A lone arginine stood amid a cluster of acidic side chains on the β-sheet of our target, a lipocalin family protein from Hymenobacter. All structures and binding effects here were computed rather than measured.

The target: MAKSWKMTAVTEKEGSEPAKDIYTDEPACLRDNVYQFQADGVFMMDEGTTRCDQAHPQTRTGTWAQSNSGTMLTATINLSTQPGVEASMEMRGTIESVSATRLVLVDKEATAGVATETRMTFTAQ

The starting 76-residue minibinder: GRYYFKFLNVDRNFIKEALFRAIGYDEELEVIFEVLYDREEGTLTVTIRDPKGKMTPKDAIDLAKRILDRLKELNQ

The predicted pose of the binder on its target:
């Protein structure tokens, strides 16, 4: 978990429809981000060699934790805004698999009776 | 992805109910949003689900700033 991870695939499935690749449609600046789940509960996101906004920090930090008997992973990063609003980003999913080189998180949600599944694949750096 | 915005010091007359909750979908942004207003705390919380992964952190920060500016206008 404390390794550096790069997201290398993302798919989305709605209901019984086939899963669709949504990774190649993400902005290029999001596709070279590097993520760490540090042992002390610190979550780090480094924007890699390209940033979506040069005015924003190269590295963002937050927290991560496992729940549901260690099968669910949640990571939260606070976003810099202005006084009067607190903003954050959350990455969450069930750990489908983890190895020395690969991590797969699956986020399942049901809204208004529609099941949505997002599968995120990370490769160890 | 998921984004959470918590707007502070929202006018207690913004919505008459002690708690207000609404869920919707924005076709332009292709996101599902949930709004929760807590009159006692004076806060408005917006939760955004971005299942297609199109909203960047910059987009989210810009949206939060726009919503904050609008809330300030309504408090005048």
């Amino acid at each position: 978990m404390a390794k550096s991870w790069k997201m290398t695939a993302v798919t989305e499935k709605e209901g019984s429809e086939p899963a669709k690749d949504i990774y190649t449609d993400e902005p290029a600046c999001l596709r070279d981000n590097v993520y760490q789940f540090q042992a002390d509960g610190v979550f780090m996101m480094d924007e890699g060699t390209t940033r979506c906004d040069q005015a924003h920090p190269q590295t963002r930090t937050g927290t991560w934790a496992q729940s549901n008997s260690g099968t669910m992973l949640t990571a939260t990063i606070n976003l810099s805004t202005q006084p009067g609003v607190e903003a954050s980003m959350e990455m969450r999913g069930t750990i489908e698999s983890v190895s020395a080189t690969r991590l797969v998180l699956v986020d399942k949600e049901a809204t208004a009776g529609v099941a949505t599944e997002t599968r995120m694949t990370f490769t160890a750096q | 992805g998921r984004y959470y915005f918590k707007f502070l010091n929202v006018d207690r007359n913004f919505i008459k109910e002690a708690l207000f909750r609404a869920i919707g979908y924005d076709e332009e942004l292709e996101v599902i949003f949930e709004v929760l207003y807590d009159r006692e705390e004076g806060t408005l919380t917006v939760t955004i689900r971005d299942p297609k992964g199109k909203m960047t952190p910059k987009d989210a920060i810009d949206l939060a700033k726009r919503i904050l500016d609008r809330l300030k206008e309504l408090n005048q």

That arginine was target R92, near E90, D107 and E109. The binder's first strand paired with the target's backbone from G84 to E90. Each design mutated the best binder so far, which we'll call the reference.

## Design 1

We begin with Y3F+K6R+F7V. Binder Y3 had rested on target L79 and M89, K6 had paired with the E86 backbone, and F7 had touched V85. The mutations made predicted binding weaker. No reliable pose emerged, leaving the cause open.

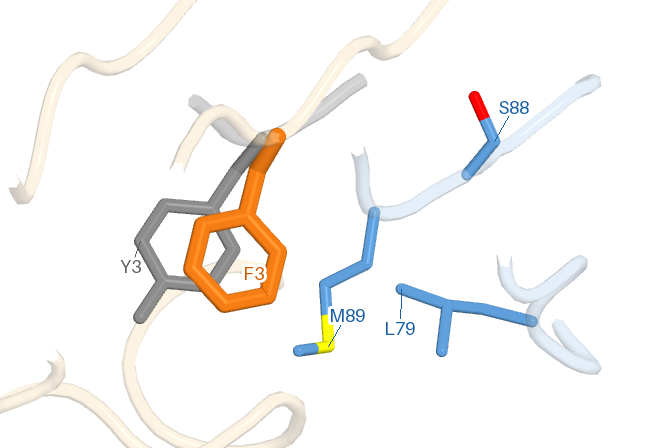
Y3F near target L79, S88 and M89, with the old side chain gray, the new one orange and target residues blue. Dashes in these pictures mark polar contacts in a single prediction; only those that persist from model to model count as bonds in the text.

## Design 2

K6A+L68V shortened the lysine opposite target E86 and a helix leucine lying against target Q82, G84 and V85. The change sharply decreased predicted affinity. The pose was again uncertain, though smaller side chains may have left gaps.

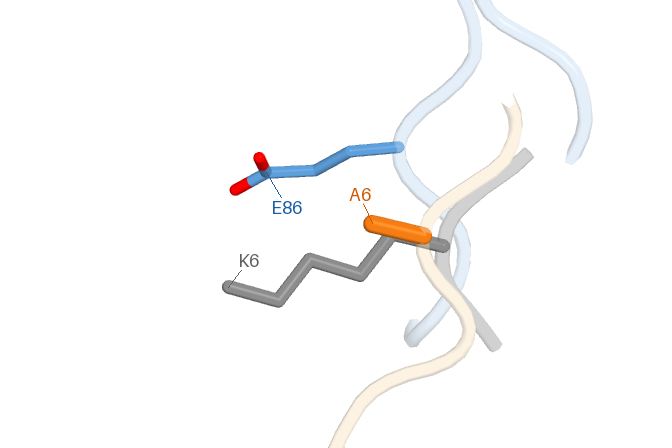
K6A beside target E86.

## Design 3

In G1M+F5V+I15L, binder G1 had grazed target E90, F5 had covered A87, and I15 had lacked a steady partner. This binder was predicted to engage more tightly and became the reference. M1 lay across target M89, E90 and M91, plausibly adding hydrophobic packing, while V5 only brushed the target. Binder K52 also gained a salt bridge to target E26, so the credit could not be assigned.

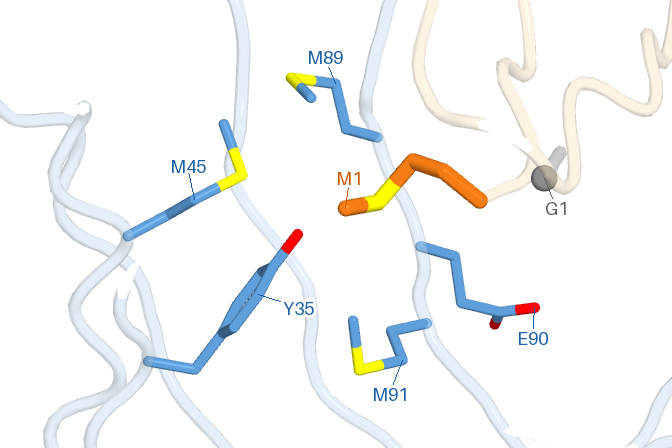
G1M near target M89, E90 and M91.

## Design 4

Next came Y4I+I32M+R49P. Binder Y4 had hydrogen-bonded to target E90, R49 had formed a salt bridge with E109, and I32 had made no lasting contact. The computed result was rough parity, so the reference stayed. Both polar links vanished, but I4 kept its backbone bond to target S88, and binder R2 gained a bridge to target E90, perhaps compensating.

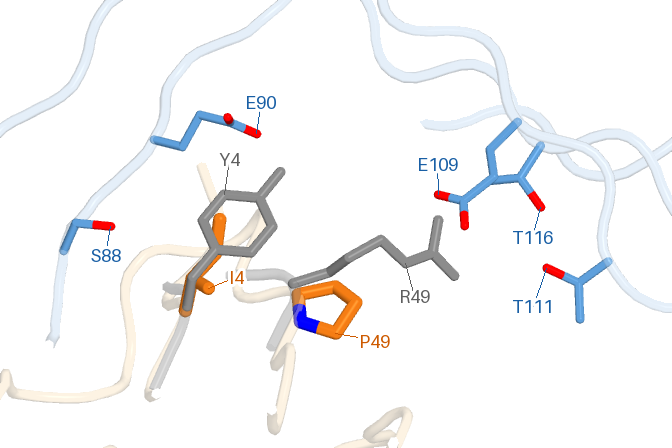
Y4I and R49P with target S88, E90 and E109.

## Design 5

R2D+L8K+P57Y replaced binder R2, which bridged target D107 and E109, along with L8, against G84 and E86, and P57, against R60 and L79. In silico, affinity fell steeply. D2 paired with target R92 but faced E90, D107 and E109. That repulsion probably outweighed any benefit from K8's new bridge to target E86. Y57 kept the proline's partners.

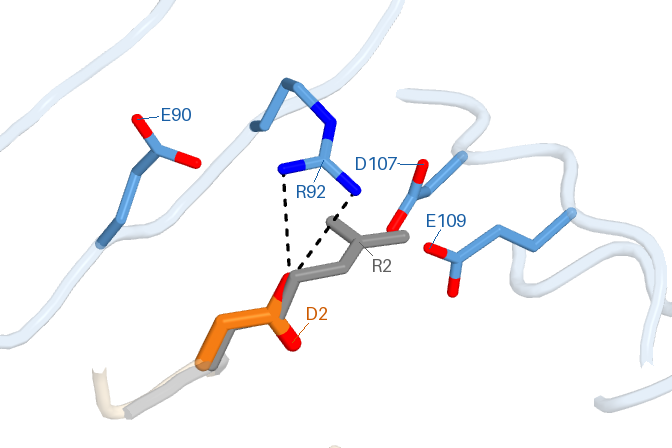
R2D among target E90, R92, D107 and E109.

## Design 6

F7Y+P57I altered the residues touching target V85 and target R60 and L79, respectively. It left predicted binding about the same and was not kept. Y7 stayed on V85, while I57 added target M89 and a backbone hydrogen bond to E47. Losses elsewhere may have offset these additions.

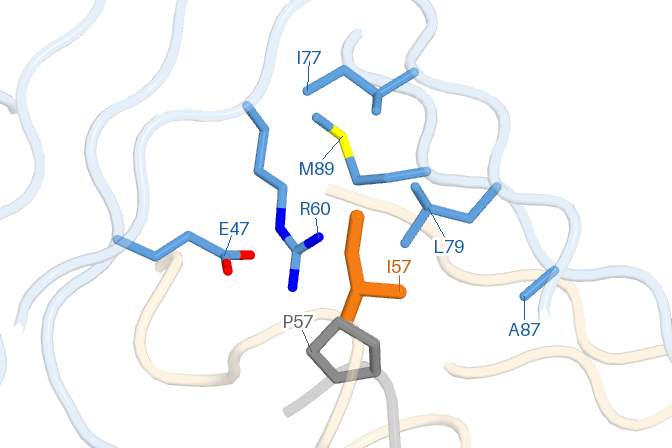
P57I near target E47, R60, L79 and M89.

## Design 7

R2A+R49L+P51N removed both arginines bridging target E109, plus a proline resting on target I22. The change decreased modelled affinity. A2 kept only its backbone bond and L49 lost steady contact. N51's new hydrogen bonds to target T111 and T118 apparently could not replace the charge pairs.

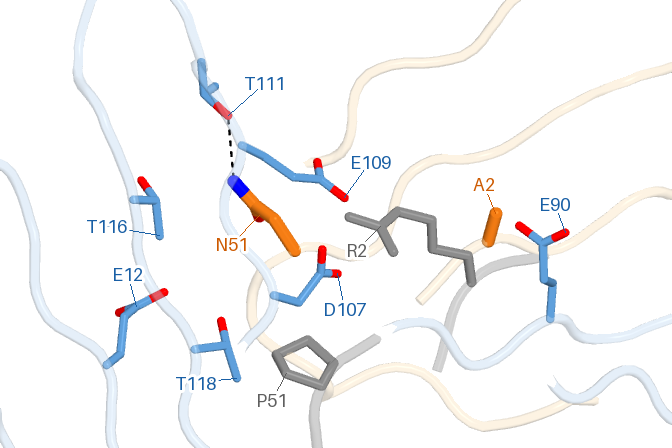
R2A and P51N near target E90, E109, T111 and T118.

## Design 8

F33Y+L36E+T45D changed three strand residues with no steady target partner. This binder was predicted to engage about as tightly as the reference, which stayed. The new side chains also made no lasting contact, which likely explained the tie.

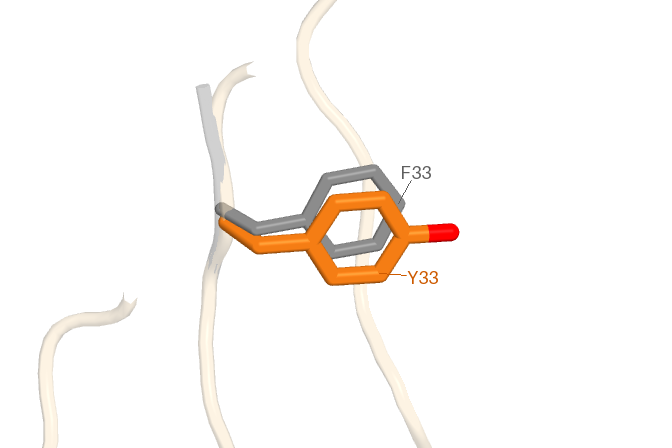
F33Y, with no target residue close enough to draw.

## Design 9

R2K+K6P+L8P changed the arginine bridging target D107 and E109 and two residues bonded to the backbones of target E86 and G84. The computed result was a large loss. K2 kept only the E109 bridge, both prolines lost their backbone bonds, and the pose shifted. Proline has no amide hydrogen and fits strands poorly, so broken pairing was a likely cause.

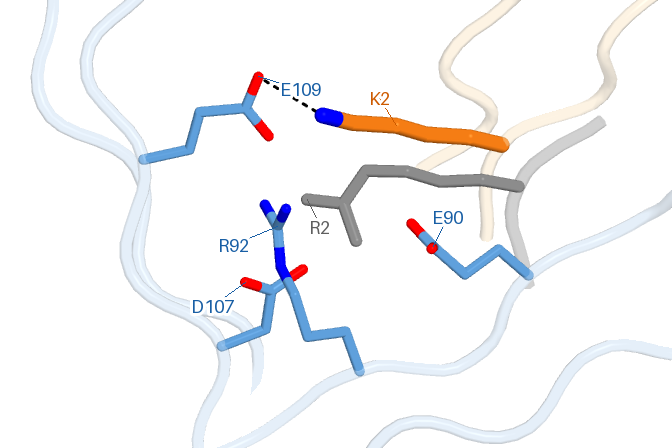
R2K facing target R92, D107 and E109.

## Design 10

R2L+I61Y exchanged the same arginine and a helix isoleucine sitting on target A87. In silico, it lowered affinity. L2 leaned on target R92, and Y61 reached Q82 and V85. Leucine cannot form salt bridges, which plausibly mattered, though the bulkier tyrosine may have contributed.

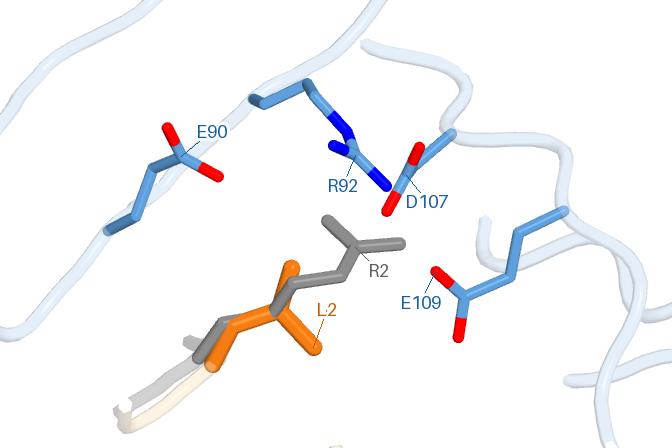
R2L near target R92, D107 and E109.

## Design 11

Y3F+L29Y+E41K changed the tyrosine on target L79 and M89 and two loop residues without steady contacts. It made predicted binding essentially no different and was set aside. F3 retained only M89, and neither loop residue found a partner, suggesting that the hydroxyl was dispensable.

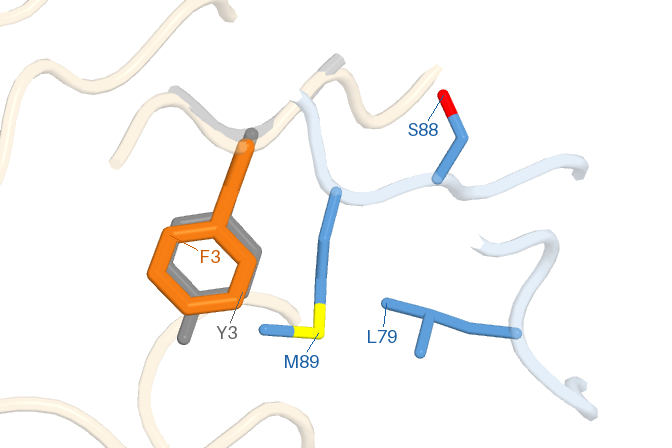
Y3F beside target L79 and M89.

## Design 12

Y3F+L8K combined that tyrosine mutation with replacement of the leucine against target G84 and E86. The change increased predicted affinity, giving a new reference. F3 rested on target M89, while K8 preserved the leucine's contacts and added a salt bridge to E86. Since Y3F had appeared neutral in design 11, that bridge was the likelier source.

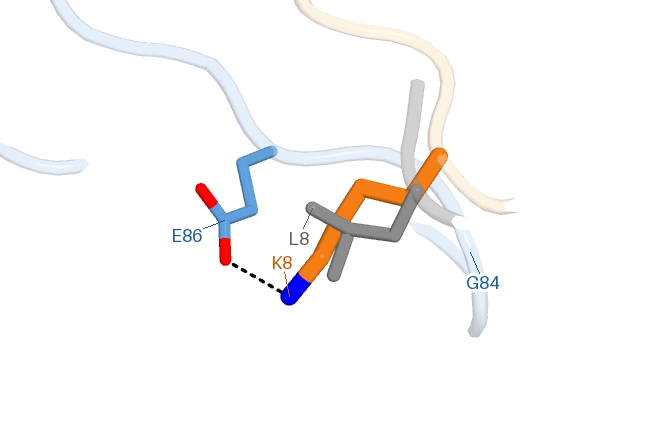
L8K beside target G84 and E86.

## Design 13

In T45D+R49E, binder T45 had no steady partner, whereas R49 now bridged target E12 and E109 and hydrogen-bonded to T118. This binder was predicted to engage far less tightly. E49 lost those links and put negative charge near E109. T45D had been tolerated in design 8, as had an uncharged residue 49 in design 4, pointing to repulsion.

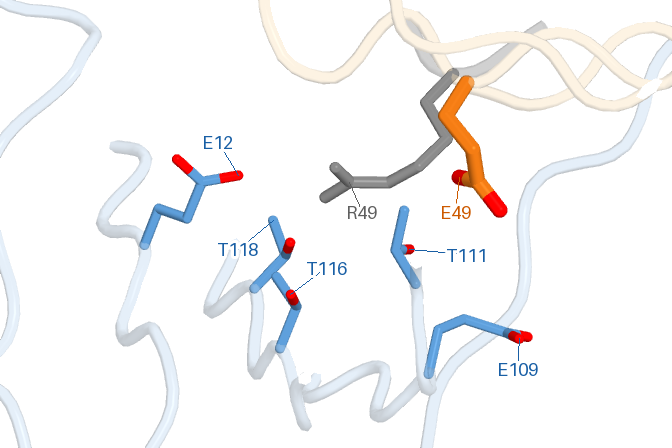
R49E near target E12, E109 and T118.

## Design 14

I23R+M55E placed charges at binder I23, which touched target A112, and M55, which had no steady contact. The computed result was a heavy loss. R23 still touched A112 and E55 found no partner. Binder K52's bridge to target E26 disappeared, but the contacts did not clearly explain so large a drop.

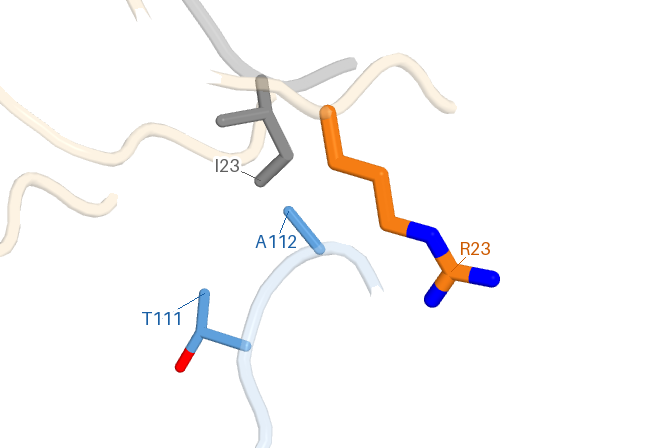
I23R near target T111 and A112.

## Design 15

R2Q+K52R+P57T changed the arginine bridging target D107 and E109, the lysine bridging E26, and the proline on R60 and L79. In silico, affinity dropped sharply. No trustworthy pose was found, so the lost charge at position 2 remained only a suspect.

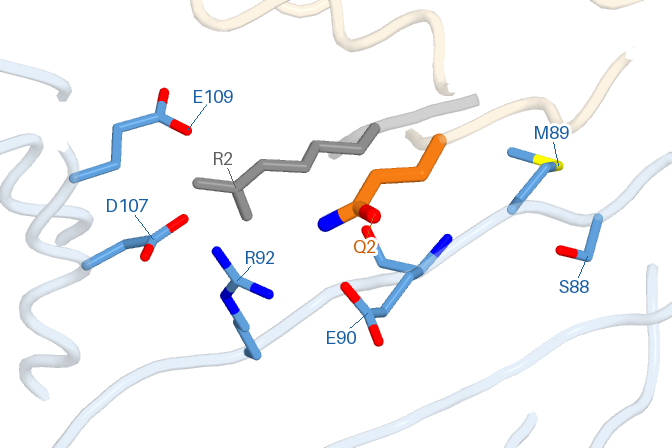
R2Q laid onto the earlier design's pose, near target R92, D107 and E109.

## Design 16

R2I+K52D replaced that same arginine and lysine, both paired with target acids. It made predicted binding much weaker. The pose shifted, I2 kept only its backbone bond, and D52 sat near target E12. Lost attraction and added repulsion probably acted together.

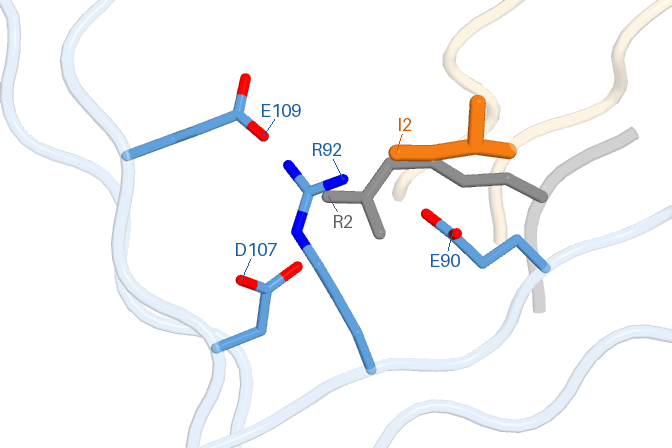
R2I near target E90, D107 and E109.

## Design 17

E30D+G53H+D59E changed three binder residues that lacked steady target contacts. The change increased modelled affinity, and this became the reference. In a shifted pose, H53 nestled against target M7, V10, E26 and M120 and hydrogen-bonded to E26. D30 and E59 remained without partners, so the histidine, offering both a ring and polar nitrogens, was the probable contributor.

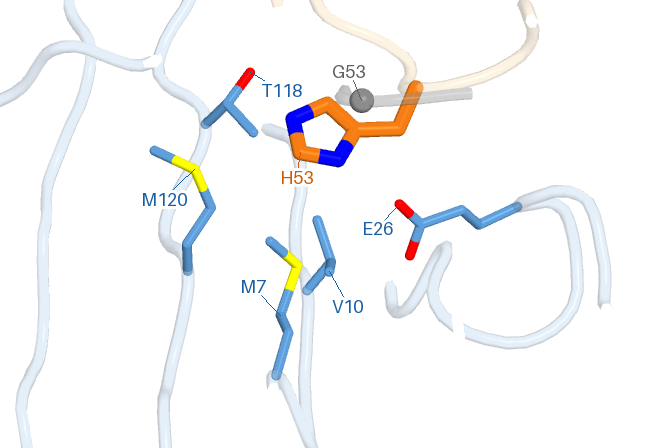
G53H near target M7, V10, E26 and M120, with the old binder laid onto the new pose.

## What the target wanted

Design 17 was the best overall, with a confidently modelled interface and predicted binding far above the start. It carried G1M+Y3F+F5V+L8K+I15L+E30D+G53H+D59E.

Its sequence: MRFYVKFKNVDRNFLKEALFRAIGYDEELDVIFEVLYDREEGTLTVTIRDPKHKMTPKEAIDLAKRILDRLKELNQ

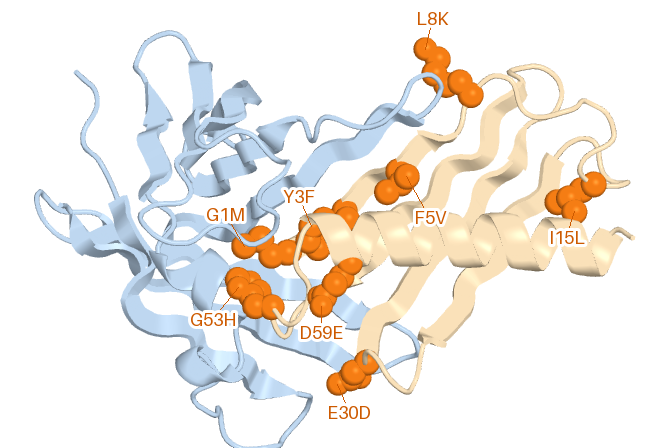
The final complex, with the target pale blue, the binder pale orange and side chains differing from the start as orange spheres.

No mutation was tested alone, but the predictions favored an unbroken first strand, with binder positions 2, 4, 6 and 8 bonded to the backbones of target E90, S88, E86 and G84. Along it, they favored methionine at 1 and an aromatic ring at 3 against target M89, and another ring at 7 against V85.

They also favored positive charge facing the target's acids: arginine at 2 for D107 and E109, despite nearby R92, lysine at 8 for E86, and lysine at 52, which finally paired with E14. Arginine at 49 suited E109 but seemed more replaceable. Histidine at 53 suited the mixed patch around target M120 and E26.

The predictions argued against replacing binder R2, putting prolines at 6 and 8, or placing acidic side chains at 2, 49 or 52.